# Side-chain replacements in a minibinder against a type I restriction enzyme domain

The surface covered by the binder was mostly helical, with a hydrophobic patch at its centre, serines beside it and charged residues around the rim. It belonged to the N-terminal domain of a type I restriction enzyme R protein from the Terrabacteria group. The 68-residue minibinder lay across it using its first and third helices.

Target sequence: MVMTQNFRWDLSVNNRNGQRVLVVEVKRKINVSPEWAAKLRRNILSHGTFPNAQYFLMVFPDKFYLWSNAEADLEPREPTYTIDASPIFQPYFDRAGVTADQISEASLELIIASWLGEIIYSDQLPEKIDTTQHWLIESGLYAVSVGGRLEREAVA

Starting binder sequence: SLDELKDKIIKILEQLRKLEPYLPIEEFEKLIEDVRKKANKDNPNLIILLKVMEEEYEIFKKKLEKLQ

Structure prediction before any mutation:
Amino acid sequence: MVMTQNFRWDLSVNNRNGQRVLVVEVKRKINVSPEWAAKLRRNILSHGTFPNAQYFLMVFPDKFYLWSNAEADLEPREPTYTIDASPIFQPYFDRAGVTADQISEASLELIIASWLGEIIYSDQLPEKIDTTQHWLIESGLYAVSVGGRLEREAVA
Amino acid sequence: SLDELKDKIIKILEQLRKLEPYLPIEEFEKLIEDVRKKANKDNPNLIILLKVMEEEYEIFKKKLEKLQ
Repeated sequence: MVMTQNFRWDLSVNNRNGQRVLVVEVKRKINVSPEWAAKLRRNILSHGTFPNAQYFLMVFPDKFYLWSNAEADLEPREPTYTIDASPIFQPYFDRAGVTADQISEASLELIIASWLGEIIYSDQLPEKIDTTQHWLIESGLYAVSVGGRLEREAVA
Repeated sequence: SLDELKDKIIKILEQLRKLEPYLPIEEFEKLIEDVRKKANKDNPNLIILLKVMEEEYEIFKKKLEKLQ
């Protein structure tokens, strides 16, 4: 069944004051270099399709790239953090019997929405975050996101 | 489609996490069962949806227990 208009999922996080602090872009490509990711991010921002935010997270099945202080970047730059996606995605891949190159973007978006929701809506202290996710604390992303709200935006 | 189902699930998850007055719990439980019947190795993206739905349901139940 096809609806009259298909929305492309754009995911963002607003803080408790309603300010957008994170934008998320999900892609199915693997083995993307930080240089290629930087060029892709600039291209996305130059087309004005994503809202400006303090953090930009680019999600691939095998890794995340995170840019901090991401507002108004005008030139390609390498990500502030490179993160192994495996601790977040591998349990789902294992359950489904797939490898990273077999997963749909919709499935990745759903996993990320669930994972971010657990972070945003949780009342857990930072010391309870798994050690593989310390980048959330180091980057400041956890602090600006906790108590906030996950937002889904339609393609403009 | 998978995108349409994903969008529906995310809307339900938002409602459950906020514990809104009109919680669609029976709707969600029914949707979980519908997905479970269709999920198999030939459509692994439905297996992933099912895993997410089951985990979110458990998070909701834990949250509800804290309110008591």

All structures and binding effects here came from computation, not experiment. Each design was made from, and compared with, the best so far, called the reference. Replacements were always in the binder.

Design 1. R17E replaced an arginine in helix 1 that hydrogen-bonded to the backbone of target S114 and G117 and lay against G117 and Y121. Predicted affinity fell sharply, and the binder could not be placed reliably. Glutamate reverses the charge and cannot donate those hydrogen bonds, and target E118 may have repelled it.

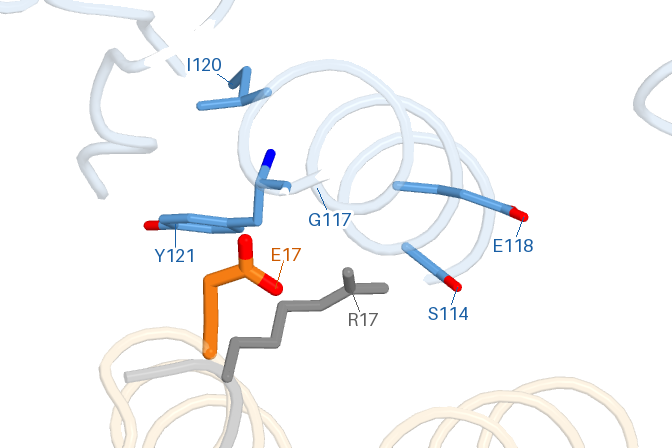
R17E is overlaid on the reference pose near target S114, G117, E118 and Y121, with the old side chain gray, the new one orange and target residues blue. In every panel, a dashed line is a polar contact in that particular model; the text goes by what most predictions agree on, which may be fewer bonds.

Design 2. I10Y changed a helix 1 residue touching target W9, L110 and A113, while I48F changed a helix 3 residue nestled among target Y92, A96, I103, S107 and I111. The predicted effect was strongly negative, with no dependable binding arrangement. Either ring might have been too bulky.

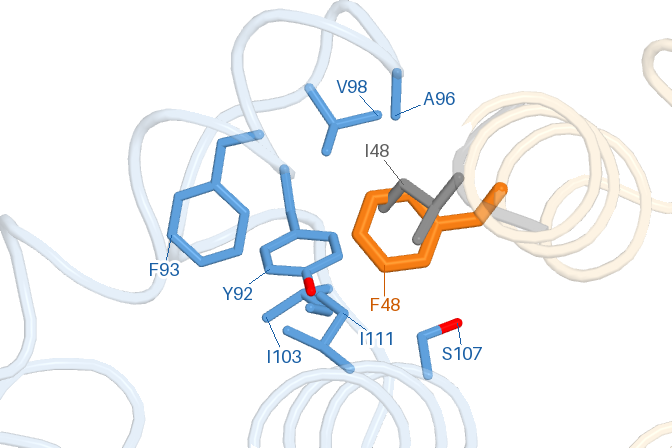
I48F is shown among target Y92, A96, I103 and I111.

Design 3. R17H altered the arginine beside target G117 and Y121, and N45Y replaced a helix 3 asparagine hydrogen-bonded to target S104 and S107. Predicted affinity fell steeply, leaving the binder's position uncertain. Both sets of hydrogen bonds may have suffered, but their contributions could not be separated.

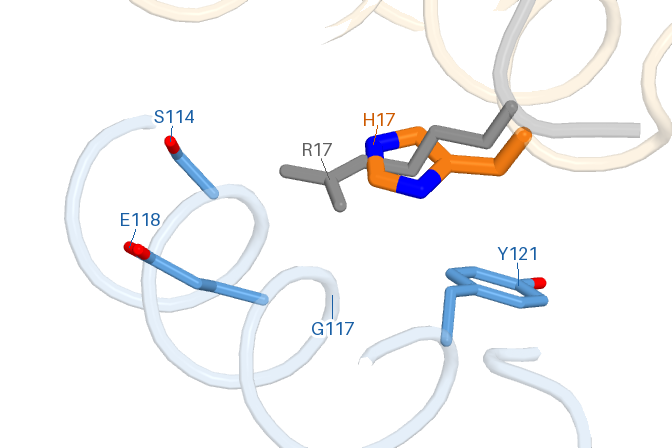
R17H is overlaid on the reference pose beside target S114, G117 and Y121.

Design 4. L2I changed a helix 1 leucine touching target A106, and R17Y replaced the arginine bonded to the target backbone. Predicted affinity was essentially unchanged, and neither replacement was kept. I2 still touched A106, while Y17 lay against target G117 and Y121 without the hydrogen bonds. Ring packing, or new contacts such as binder I9 with target L110, may have compensated.

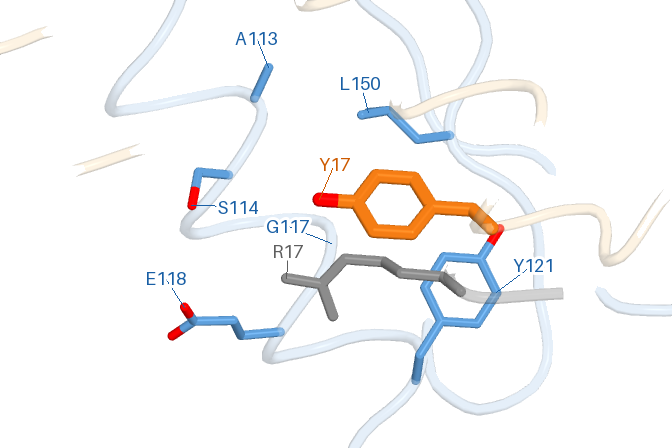
R17Y appears beside target S114, G117 and Y121.

Design 5. I10W and I48W put tryptophans in place of the isoleucines facing target L110 and Y92, respectively. The predicted effect was strongly negative, and no convincing complex emerged. The largest amino acid probably overfilled one or both sites.

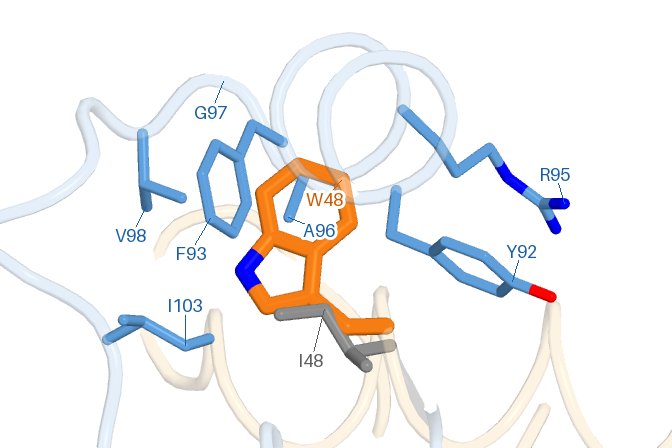
I48W is overlaid on the reference pose near target Y92, A96 and I103.

Design 6. I48F alone changed the isoleucine enclosed by target Y92, I103, I111 and their neighbours. Predicted affinity fell sharply, with no reliable placement. This replacement was thus sufficient for a loss like that in design 2, suggesting that the pocket selected for shape as well as hydrophobicity.

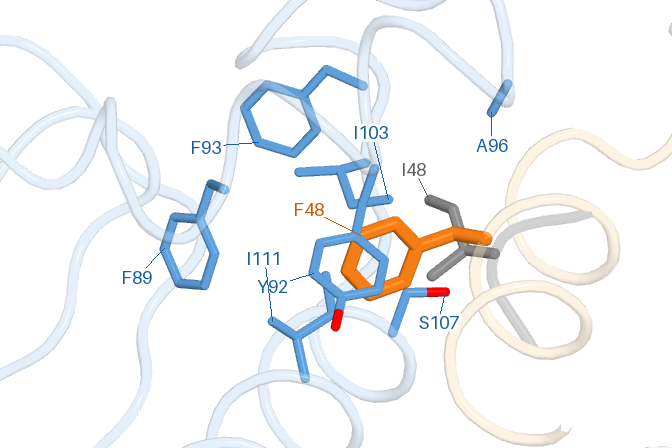
I48F is overlaid on the reference pose among target Y92, F93, I103 and I111.

Design 7. I10L reshaped the side chain against target W9, L110 and A113, while I48K replaced the isoleucine in the target's Y92 pocket. A large fall in predicted affinity followed, and the complex was poorly defined. Burying lysine's charge was a likely cause, though it was not tested alone.

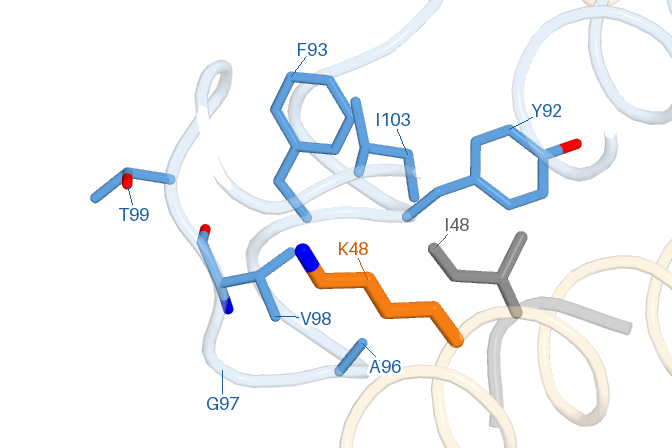
I48K is overlaid on the reference pose near target Y92, A96 and I103.

Design 8. R17V shortened the side chain that reached target S114, G117 and Y121. The predicted effect was negative. V17 touched only Y121, and binder E56 now sat near the like-charged target E118. Valine apparently offered neither arginine's hydrogen bonds nor tyrosine's broad surface.

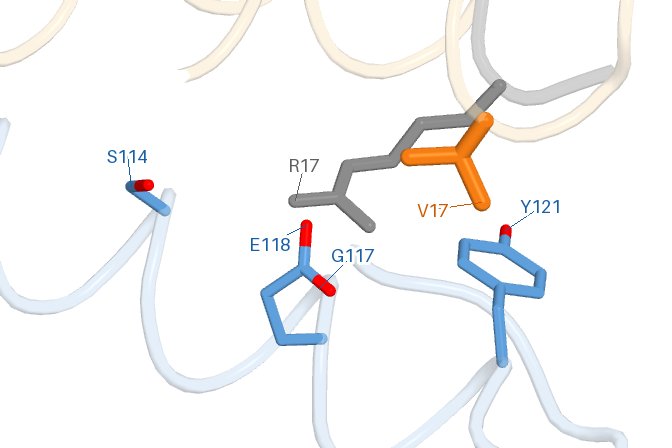
R17V is shown with target S114, G117, E118 and Y121.

Design 9. I48S changed the isoleucine in the target's Y92 pocket, and L49Q changed its neighbour, which rested on target L110. Predicted affinity fell greatly, and no trustworthy pose remained. Two polar side chains probably covered the hydrophobic patch poorly. The starting design remained the reference.

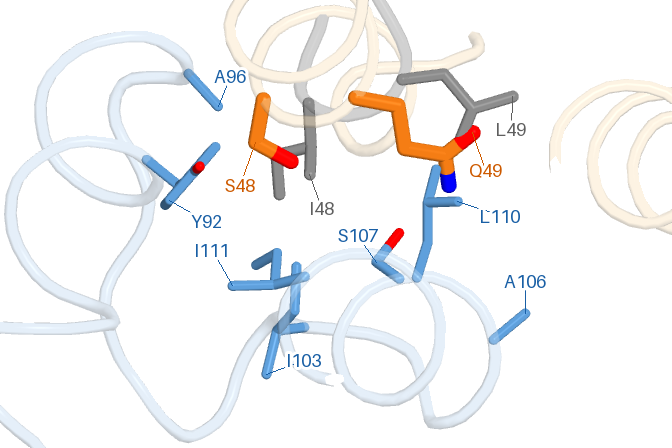
I48S and L49Q are overlaid on the reference pose near target Y92, I103, L110 and I111.

Design 10. L2Q replaced the leucine touching target A106, and K18R replaced a helix 1 lysine lying against target R149. Predicted affinity rose, and this design became the reference. Q2 made no stable target contact, while R18 reached target Y121 and stayed beside R149. Arginine's flat guanidinium group may have packed well enough to offset the like charges, although the replacements were not separated.

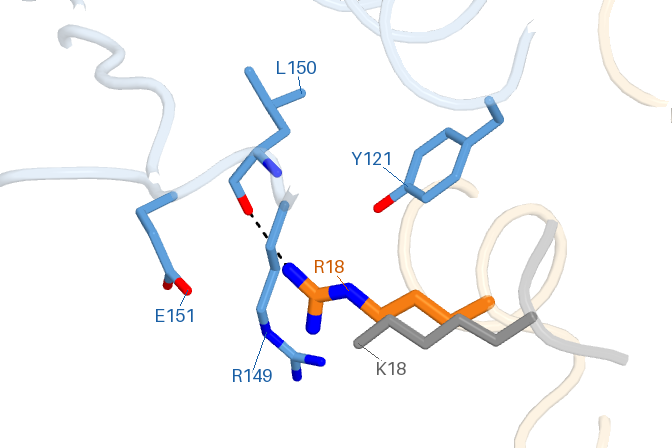
K18R appears beside target Y121 and R149.

Design 11. I10L changed an isoleucine that, in the new reference, touched target L110 and R152. The predicted effect was neutral, so the reference stood. Leucine kept both contacts, which pointed further to I48K as the trouble in design 7.

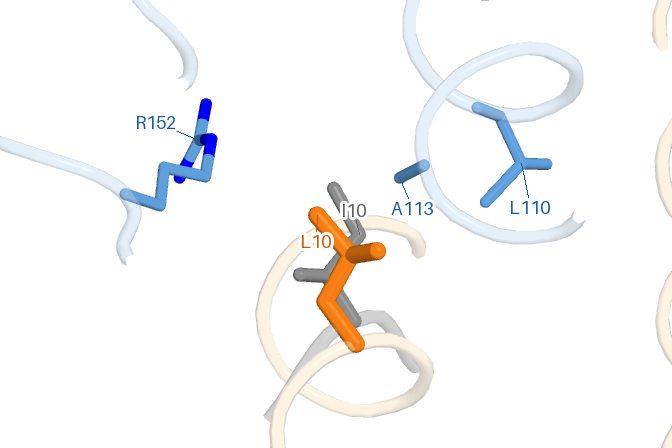
I10L is shown with target L110, A113 and R152.

Design 12. L50Y replaced a helix 3 leucine that only grazed target R95. Predicted affinity fell sharply, and the binder had no well-defined position. So marginal a contact did not explain the loss; tyrosine may have disturbed the binder's own packing.

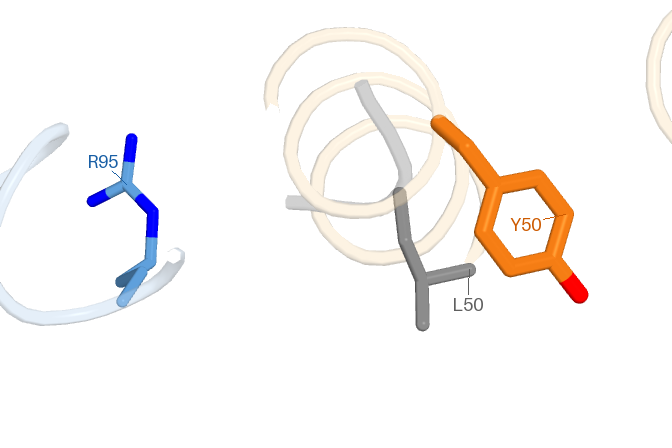
L50Y appears near target R95.

Design 13. R17Y replaced the arginine bonded to the target backbone and touching G117, E118 and Y121, while K66H replaced a helix 3 lysine salt-bridged to target D123. The predicted effect was negative. Y17 retained only the G117 and Y121 contacts, H66 had no lasting partner, and binder R18 lost target Y121. Since R17Y was tolerated in design 4, the lost bridge or the disturbed R18 contact may have made the difference.

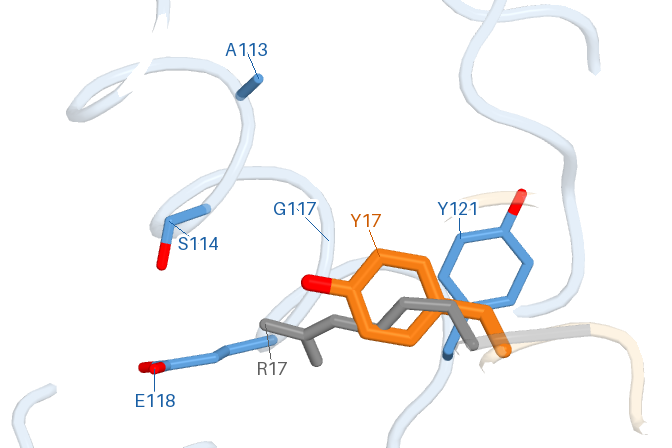
R17Y is shown near target G117, E118 and Y121.

Design 14. R18K changed the arginine touching target Y121 and R149, and E54Y replaced a helix 3 glutamate salt-bridged to target R95. Predicted affinity fell. K18 no longer reached Y121, and Y54 made no consistent target contact. The result fitted a preference for arginine at position 18, but either loss could have mattered.

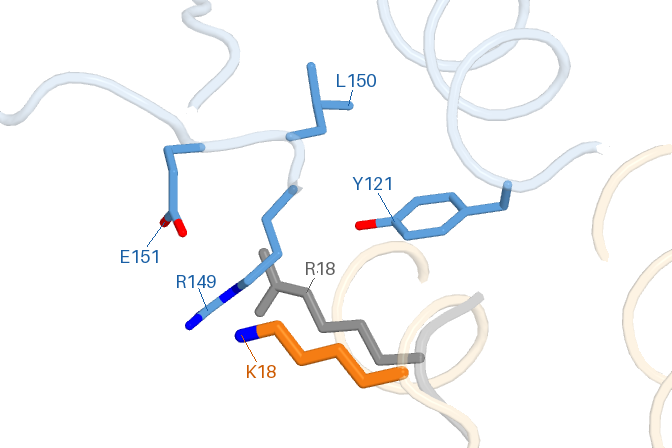
R18K appears beside target Y121 and R149.

Design 15. R17L replaced the arginine bonded to target S114 and G117, and K63R changed a helix 3 lysine that brushed target Y121. The predicted effect was negative. L17 touched G117 and Y121 without hydrogen bonding, R63 stayed peripheral, and binder K6 lost its salt bridge to target E109. As with valine, an aliphatic residue at position 17 was plausibly a poor substitute, though it was not isolated here.

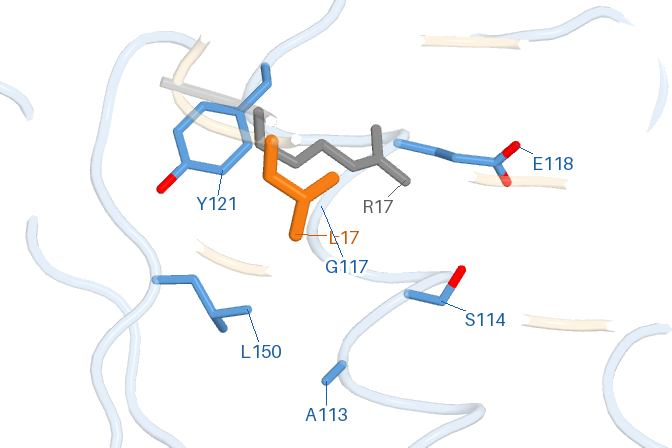
R17L is shown with target S114, G117, E118 and Y121.

Design 16. L49I moved the branch point of the helix 3 side chain resting on target L110. Predicted affinity rose greatly, making this the reference. I49 still touched L110, while binder K6 gained packing against target E109 and binder R17 gained a hydrogen bond to the backbone of target A113. Binder E54 lost its bridge to target R95, suggesting that it was dispensable. Isoleucine may have seated the helices better, though the contacts did not fully explain so large a gain.

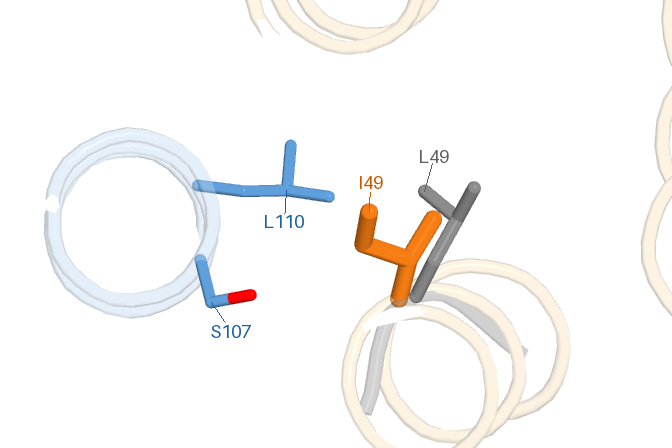
L49I appears beside target S107 and L110.

Design 17. Q2L replaced a glutamine that by now hydrogen-bonded to target S104, and Y22P changed a loop residue with no regular target contact. The predicted effect was positive, and both replacements were kept. L2 only skimmed target S104 and A106, and P22 stayed off the interface. Binder E20 gained a salt bridge to target R149, while binder R17 lost its bond to target A113. Proline may have stiffened the loop and positioned E20, but neither replacement was tested alone.

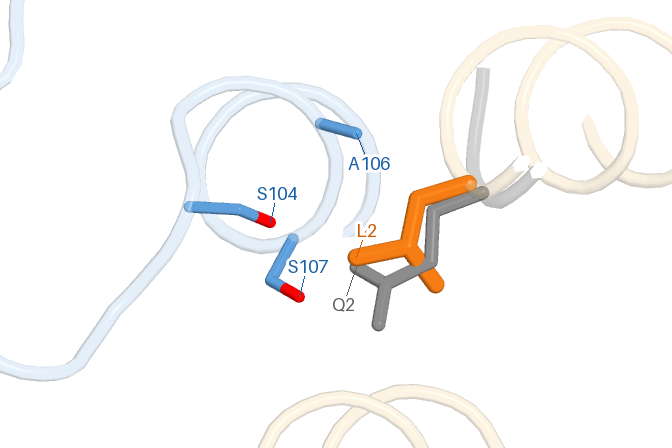
Q2L is shown near target S104, A106 and S107.

Design 17 was the best overall, with predicted affinity far above that of the start. It carried K18R, Y22P and L49I, position 2 having returned to leucine.

Final binder sequence: SLDELKDKIIKILEQLRRLEPPLPIEEFEKLIEDVRKKANKDNPNLIIILKVMEEEYEIFKKKLEKLQ

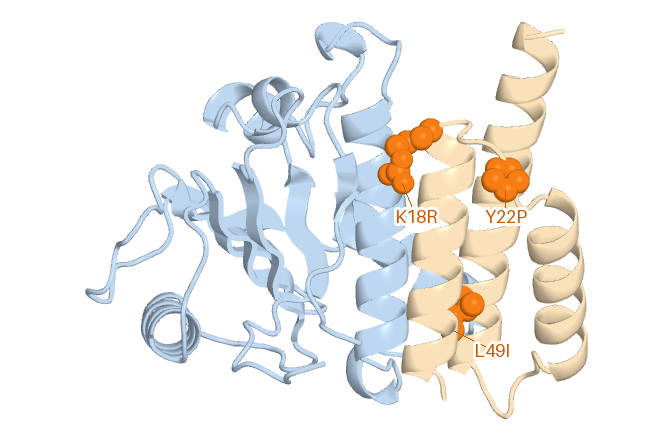
The final complex is shown with the target pale blue, the binder pale orange and side chains differing from the start as orange spheres.

The predictions favored a compact hydrophobic centre on binder helix 3: I48 in the pocket lined by target Y92, A96, I103 and I111, I49 on target L110, and V52 alongside. Around it, binder N45, E55 and E56 hydrogen-bonded to target S104 and S107, Y92, and S114, respectively, although none was varied alone.

On helix 1, the predictions accepted isoleucine or leucine at position 10 and favored arginines at 17 and 18 against target Y121. R17 lacked its backbone hydrogen bonds in the final model, so its reach and packing may have mattered too. At the rim, binder K6, D7 and E20 paired with target E109, R152 and R149. Predicted affinity was lower in designs with aromatic, charged or small polar residues at 48, acidic or aliphatic residues at 17, or tyrosine at 50, making these the choices to avoid.